Biochemist: The target is an MmcQ/YjbR family DNA-binding protein from Cystobacterineae, and the binder is a 91-residue minibinder.

Target sequence: MAARKQIAKPVKRKVRLTVDDVRELALALPATEERPSYGTPGFRVSDKLFARVLDDDSIVIKVDFDHREALLQTQPDVFRVTPHYQDWPMVIVQLTTVTRPLLQSLLKEAWRRCASAKVLKAELPSSPETPAPRTVKKAPARKRSPARKA

Starting binder: MKYPDVSGYSKEEQKELFREFYKKYKDEISKELKKEFKKYAKENGAKNEKAAFRKFLPTTNLPKYFYLFELDLDDLVEIFMHKMGLSLKLQ

Modelled complex:
Amino acid sequence: MAARKQIAKPVKRKVRLTVDDVRELALALPATEERPSYGTPGFRVSDKLFARVLDDDSIVIKVDFDHREALLQTQPDVFRVTPHYQDWPMVIVQLTTVTRPLLQSLLKEAWRRCASAKVLKAELPSSPETPAPRTVKKAPARKRSPARKA
Amino acid sequence: MKYPDVSGYSKEEQKELFREFYKKYKDEISKELKKEFKKYAKENGAKNEKAAFRKFLPTTNLPKYFYLFELDLDDLVEIFMHKMGLSLKLQ
Repeated sequence: MAARKQIAKPVKRKVRLTVDDVRELALALPATEERPSYGTPGFRVSDKLFARVLDDDSIVIKVDFDHREALLQTQPDVFRVTPHYQDWPMVIVQLTTVTRPLLQSLLKEAWRRCASAKVLKAELPSSPETPAPRTVKKAPARKRSPARKA
Repeated sequence: MKYPDVSGYSKEEQKELFREFYKKYKDEISKELKKEFKKYAKENGAKNEKAAFRKFLPTTNLPKYFYLFELDLDDLVEIFMHKMGLSLKLQ
């Protein structure tokens, strides 16, 4: 049965998600930042980790145990848990099989569980009065970090 | 239960020390938490078990160690209520 994927070189247009897709979806969520966790990319909001890359083909996402059980039972080709994660409210997602809408939904749910009330209330991070030191009007404006007058 | 002294270690070393401790003693931790929580809930007239457990956990030493795993108080509530079979909030 095909040992392999002899058509691997000439890929058959199989749509799979990559770590870059995860990064894109996670960083689109408000106030999310990327910082390493255990040596691989981690995604956080309000200083809480909600997802982390495990390797090129899988990530782990925070999820409650009842939802995890449903995912494991209904889509075992997409979701799994190893003994390391058995006791944590997290599930491993296989990037080669998960659909983009499902991954996006799971990331948003994990983000929402971790986001502080302040983040959840902030509708859009349009903060012109906090002239982030980017295109500020030269008149310091008012970002939270008063600038780095260093 | 005697928690490991992690002072003087790097953050990554502290994570490993507590992870090994937790692997060895997680069932005992869970049993002790369940006993102490049942007393706490009874003494405080708790009606919502999840909310009461969330208030109870900070009175213990566990939350500060679980920050080493990047698990917050709500994660701990979920972990230990699941492990202890308490749960349920649903109607």

What does the site look like?

Structural biologist: The target offers the rings of Y38, F65, H84, W88 and P89, alongside basic R44, K48, K62, R68 and R113 and acidic D64 and D87. All structures and binding outcomes here are predictions, with no measurements behind them.

Biochemist: The starting binder is our baseline. The first mutant combines L68→V in helix 3 with D74→F in helix 4, where the old residues graze target Y38 and K48 respectively. Does it outperform the baseline?

Structural biologist: No, it is predicted to underperform, and has no reliable pose. Removing an acid near a lysine may hurt, but the two changes can't be separated.

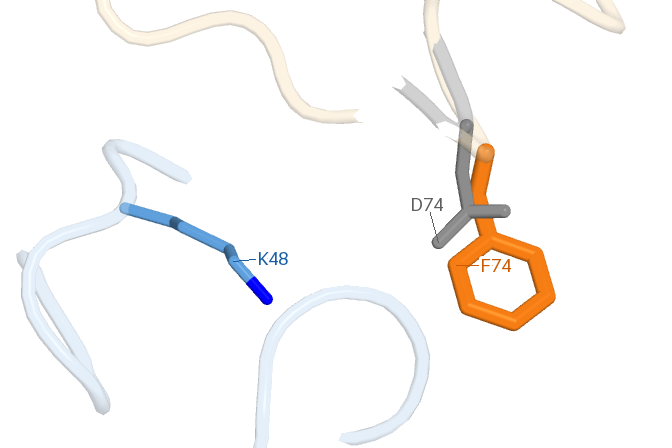
Binder D74→F beside target K48, with the old side chain gray, the new one orange and the target residue blue. These views use one predicted model apiece and draw its polar contacts as dashes; some don't hold up in repeat predictions, and the text doesn't count them.

Biochemist: Binder E78, in helix 4, lies against target D64, F65 and P89, hydrogen-bonds to the F65 backbone and forms a salt bridge with R113. Is E78→S good or bad for binding?

Structural biologist: Bad, by prediction, and the binder's placement becomes uncertain. Serine is probably too short for those polar contacts, which seem to outweigh any repulsion from target D64.

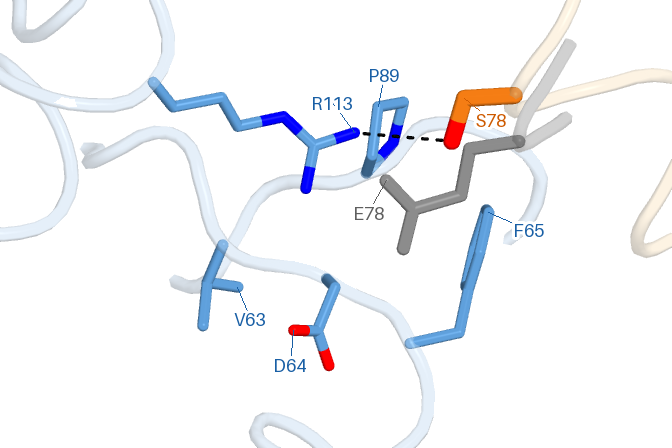
Binder E78→S among target D64, F65, P89 and R113.

Biochemist: True or false: E78→V, at that same position, would beat the baseline.

Structural biologist: False, it is expected to bind far worse, and no convincing pose emerges. Valine's side chain offers neither charge nor hydrogen bonds, and its branching suits helices poorly.

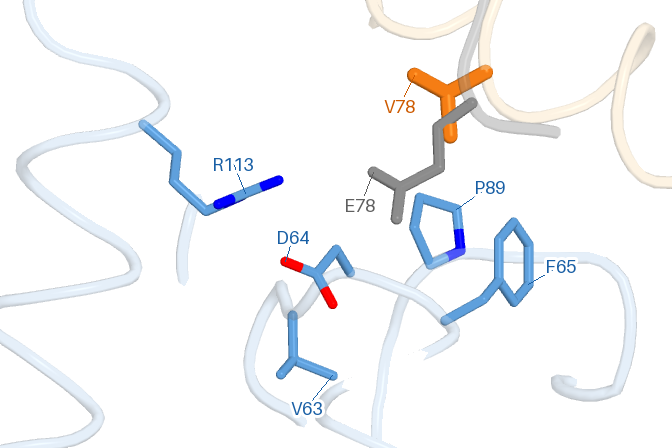
Binder E78→V among target D64, F65, P89 and R113.

Biochemist: Binder F66, in helix 3, rests on target W88. Does F66→I outperform the baseline?

Structural biologist: No, its computed binding is weaker and its pose unsettled. The tryptophan may prefer a flat aromatic partner to a smaller, branched one.

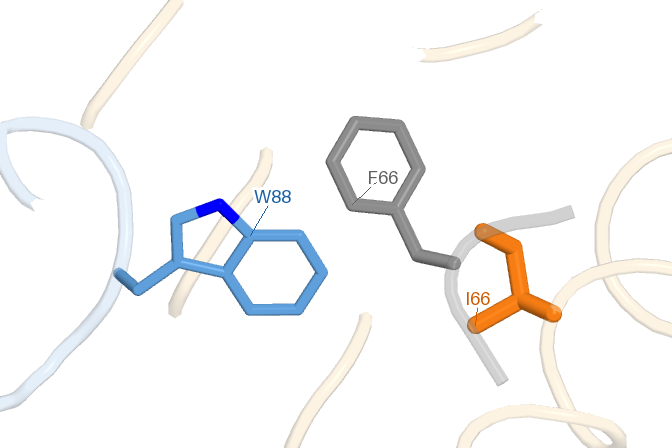
Binder F66→I beside target W88.

Biochemist: Binder E12 in helix 1 skims target Y38, while binder I79 in helix 4 sits against target W88 and P89. Good or bad: E12→D with I79→P?

Structural biologist: Very bad in the prediction, with no dependable pose. I suspect proline disrupts helix 4, though the other change could contribute.

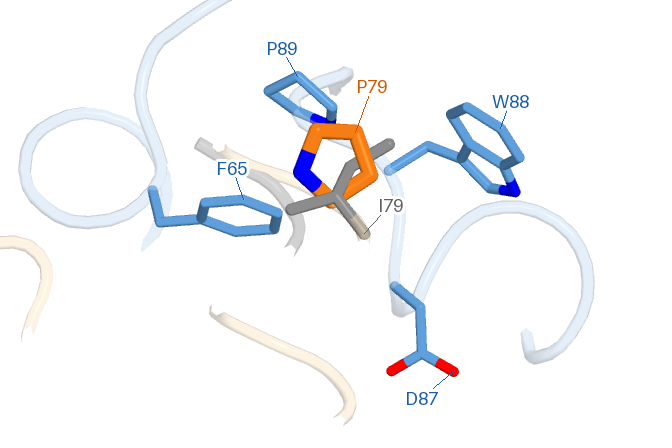
Binder I79→P near target F65, D87, W88 and P89.

Biochemist: In helix 1, binder R19 touches and hydrogen-bonds to target H84, and binder K26 pairs with target D87. True or false: R19→Y with K26→N would outperform the baseline.

Structural biologist: False, they are predicted to tie, so the baseline stays. The tyrosine meets target H84 and W88 and hydrogen-bonds to the H84 backbone, while the asparagine hardly reaches D87. Binder Y22 trades its contact with target W88 for a hydrogen bond to D87. Gains and losses may cancel.

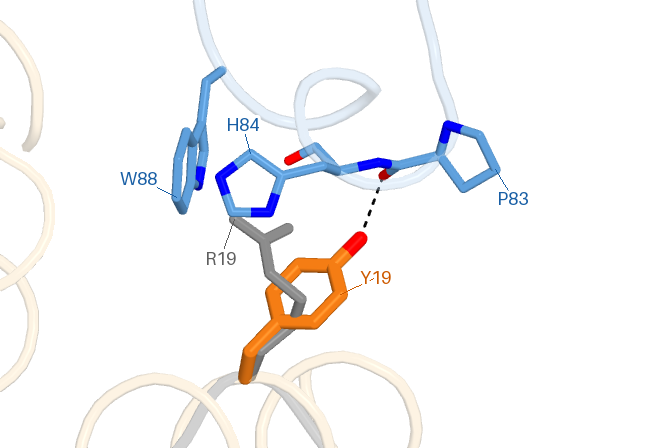
Binder R19→Y near target P83, H84 and W88, with the old binder laid onto the new pose.

Biochemist: Binder H82, in helix 4, leans on target F65. Does H82→R outperform the baseline?

Structural biologist: Yes, by a wide predicted margin, and it becomes the baseline. Arginine still lies against target F65, perhaps covering the ring better with its long side chain. It also approaches the like-charged target R68, so the contacts don't fully explain the gain.

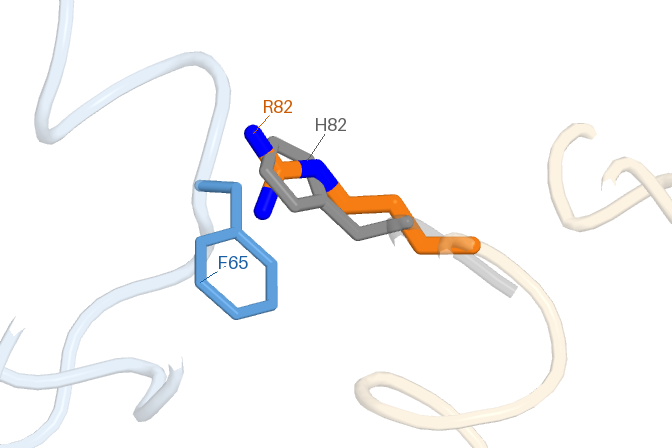
Binder H82→R beside target F65.

Biochemist: On this baseline, binder E78 still touches target D64 and F65 and bonds to R113 and the F65 backbone. Is E78→V good or bad here?

Structural biologist: Bad for predicted binding. Valine keeps only the packing against target F65, the pose shifts, and binder E70 loses a backbone hydrogen bond to target K62. The glutamate seems to help position the binder.

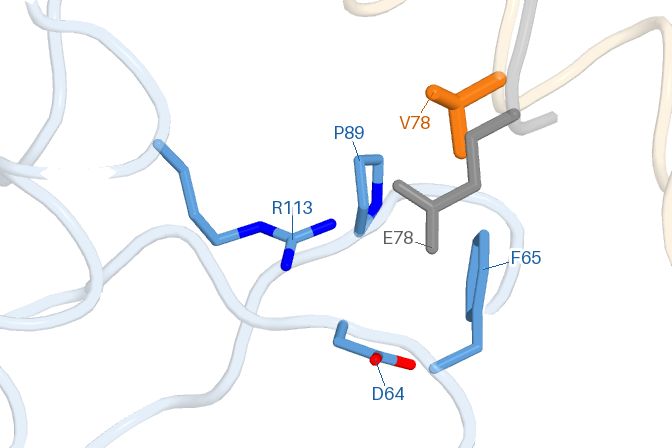
Binder E78→V near target D64, F65, P89 and R113.

Biochemist: In helix 1, binder K15 rests on target Y38, and binder R19 hydrogen-bonds to target H84. True or false: K15→R with R19→Y would beat the baseline.

Structural biologist: True, modelled binding improves, and both changes join the baseline. The arginine lies against target Y38 and the tyrosine against H84, without the old hydrogen bond. Flat groups may suit these rings, but neither change can take the credit alone.

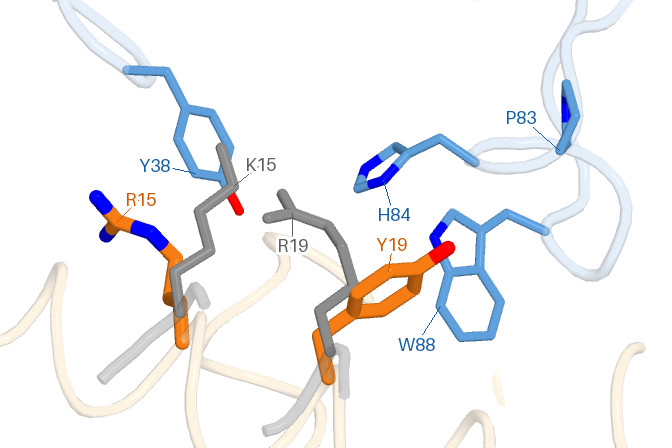
Binder K15→R and R19→Y with target Y38, P83, H84 and W88.

Biochemist: Binder L71, in the loop before helix 4, nestles against target W88. Does L71→Y outperform the baseline?

Structural biologist: No, it is predicted to fall far short, with no credible pose. There is probably too little room for a larger ring with a polar tip.

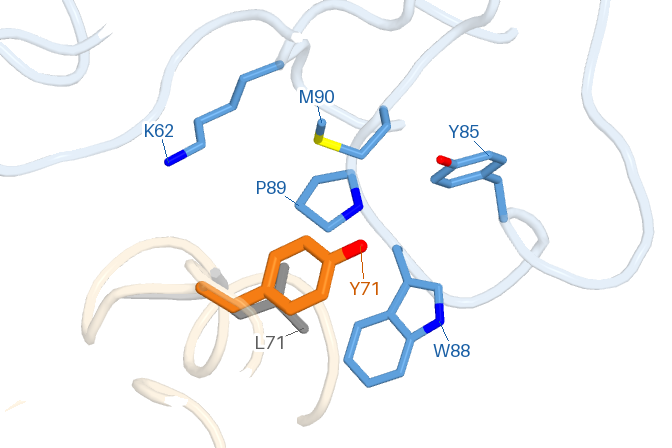
Binder L71→Y among target K62, Y85, W88, P89 and M90.

Biochemist: Binder L17, in helix 1, has no persistent contact with the target. Good or bad: L17→I?

Structural biologist: Bad, as computed. Isoleucine makes no lasting contact either, but binder L68 loses its backbone hydrogen bond to target Y38, and binder R82 moves away from target R68. Altered packing within the binder might be responsible.

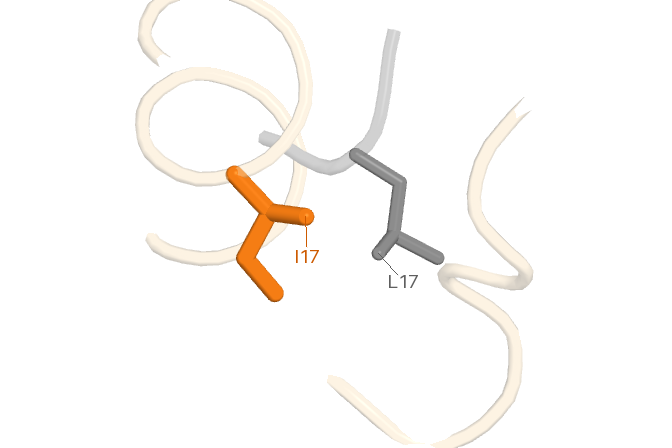
Binder L17→I, with no target residue close enough to draw.

Biochemist: Binder Y22 in helix 1 touches target W88 and hydrogen-bonds to D87, while binder R82 covers target F65. True or false: Y22→E with R82→W would outperform the baseline.

Structural biologist: False, predicted binding is far worse and the pose unresolved. Glutamate may repel target D87, and tryptophan may fit poorly by F65; either could be to blame.

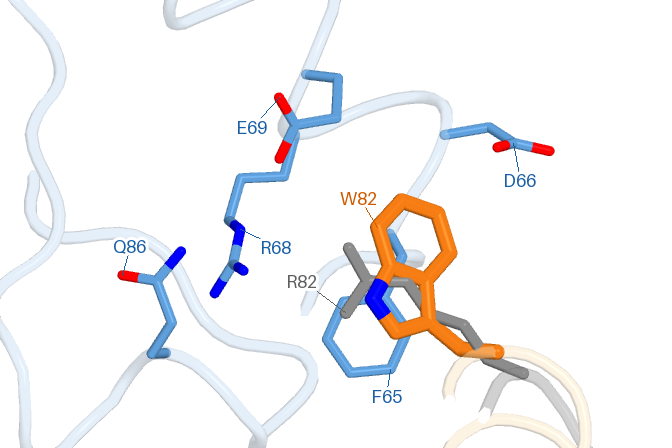
Binder R82→W near target F65, D66, R68, E69 and Q86.

Biochemist: Binder E78 bonds to target R113 and the F65 backbone, and neighbouring binder I79 contacts target F65, W88 and P89. Does E78→W with I79→V beat the baseline?

Structural biologist: No, it is expected to underperform badly. Tryptophan touches target F65 and P89 without the polar bonds, and valine keeps F65 and W88 but loses P89. Binder E70 also loses its backbone bond to target K62. Bulk apparently can't make up for those losses.

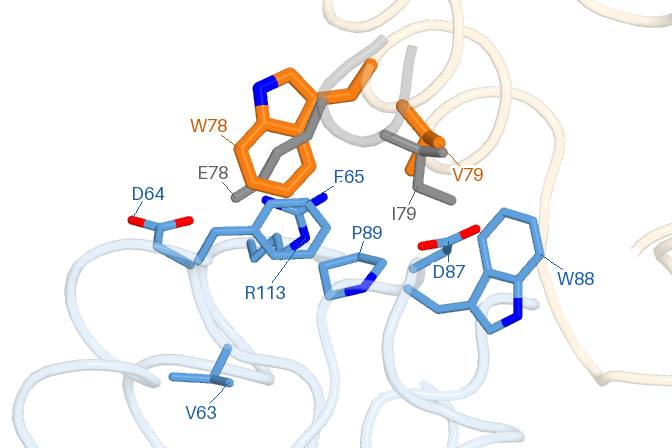
Binder E78→W and I79→V with target D64, F65, W88, P89 and R113.

Biochemist: Binder R15 lies against target Y38, and binder L68 hydrogen-bonds to that tyrosine through its own backbone. Good or bad: R15→L with L68→W?

Structural biologist: Bad, according to the prediction. Both contacts survive, so they don't explain the decline.

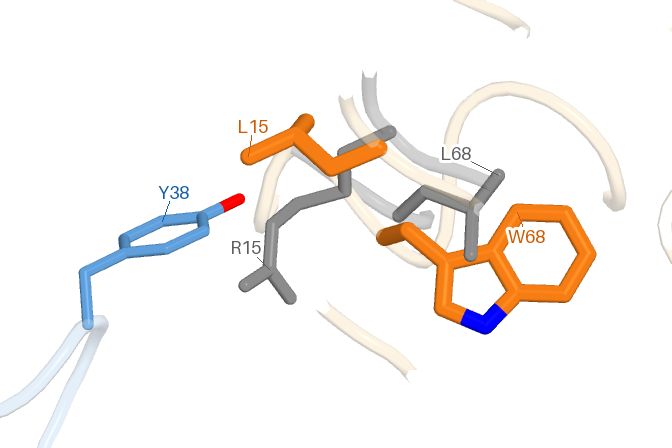
Binder R15→L and L68→W beside target Y38.

Biochemist: Binder L88 sits in a loop without consistently touching the target. True or false: L88→P would outperform the baseline.

Structural biologist: False, the two tie in predicted binding, and the change isn't kept. Proline also makes no regular contact, and this loop presumably tolerates its rigidity.

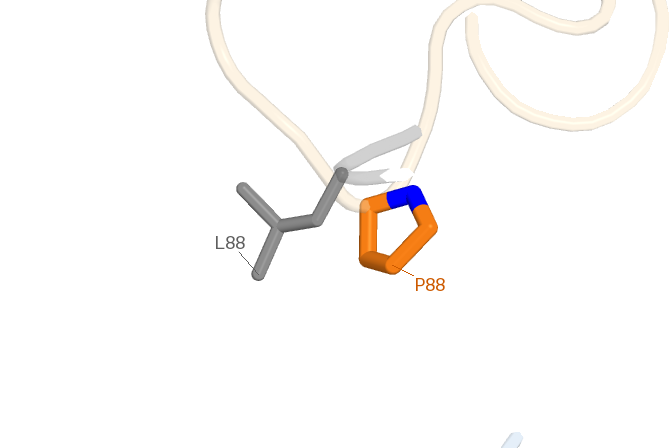
Binder L88→P, with no target residue near enough to show.

Biochemist: Binder K83, in helix 4, forms a salt bridge with target D87. Does K83→R outperform the baseline?

Structural biologist: No, they are predicted to perform alike, so lysine stays. Arginine makes the same bridge, suggesting that either positive side chain serves.

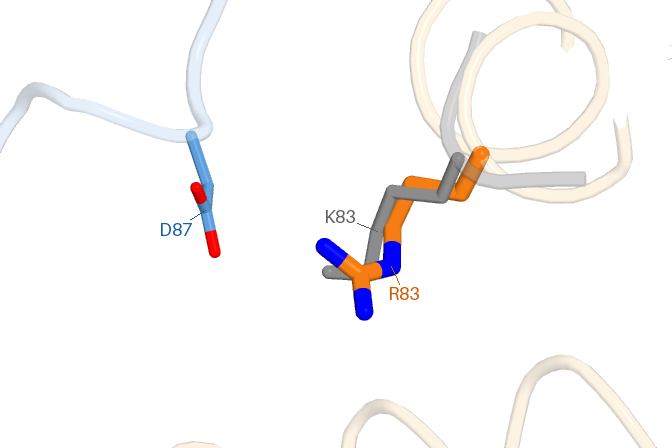
Binder K83→R beside target D87.

Biochemist: In this baseline, binder D74 forms a salt bridge with target K48. Good or bad: D74→N?

Structural biologist: Neither, by prediction, and the baseline stands. Asparagine only brushes target K48 and R113, so that bridge seems to add little.

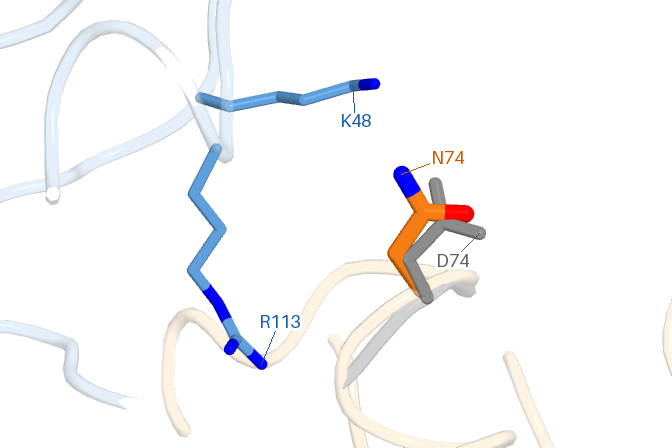
Binder D74→N near target K48 and R113.

Biochemist: True or false: Y22→D, replacing the binder tyrosine that contacts target D87 and W88, would beat the baseline.

Structural biologist: False, its computed binding is far worse, with no trustworthy pose. Losing the ring and placing an acid near target D87 probably both hurt. Y22→E may have suffered likewise.

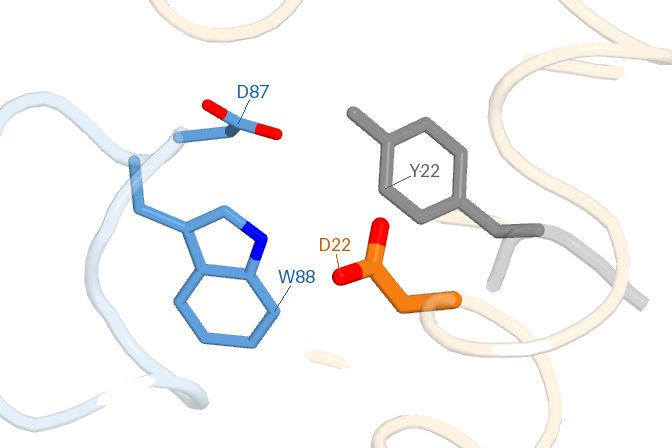
Binder Y22→D beside target D87 and W88.

Biochemist: Which design comes out best overall?

Structural biologist: The one carrying K15→R, R19→Y and H82→R. It has a confidently modelled interface and is predicted to bind far better than the start.

Final binder: MKYPDVSGYSKEEQRELFYEFYKKYKDEISKELKKEFKKYAKENGAKNEKAAFRKFLPTTNLPKYFYLFELDLDDLVEIFMRKMGLSLKLQ

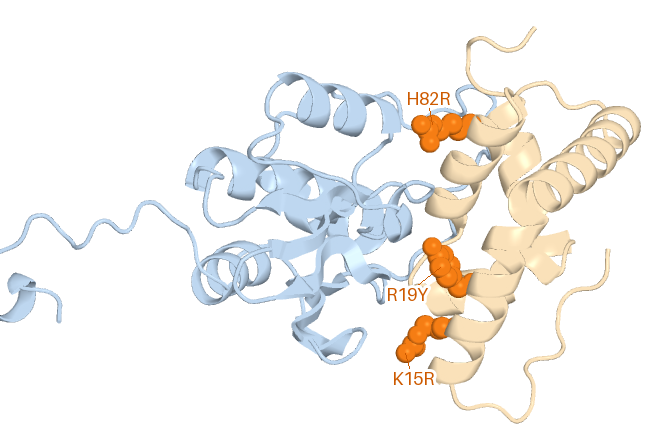
The whole final complex, with the target pale blue, the binder pale orange and side chains that differ from the start as orange spheres.

Biochemist: So what does this target want from a binder?

Structural biologist: The predictions favor a close-fitting hydrophobic cluster around target W88, supplied by binder Y22, F66, F69, L71 and I79, with aromatic rings at 22 and 66 and leucine rather than tyrosine at 71. Beside target F65, they favor arginine at binder position 82, the clearest single gain, and glutamate at 78, which reaches both the F65 backbone and target R113. Binder R15 and Y19 are favored as a pair, against target Y38 and H84.

Complementary charges surround that cluster. Binder E70, D72 and D75 pair with target R44, K62 and R113, and binder K26 and K83 with target D87, though no mutant isolates what each of those charges is worth. Binder positions 74, 83 and 88 tolerate asparagine, arginine and proline respectively.

The predictions argue against an acid at binder position 22, replacing E78 with a short or hydrophobic side chain, and probably proline within helix 4. Even a conservative change off the interface, such as binder L17→I, can weaken predicted binding.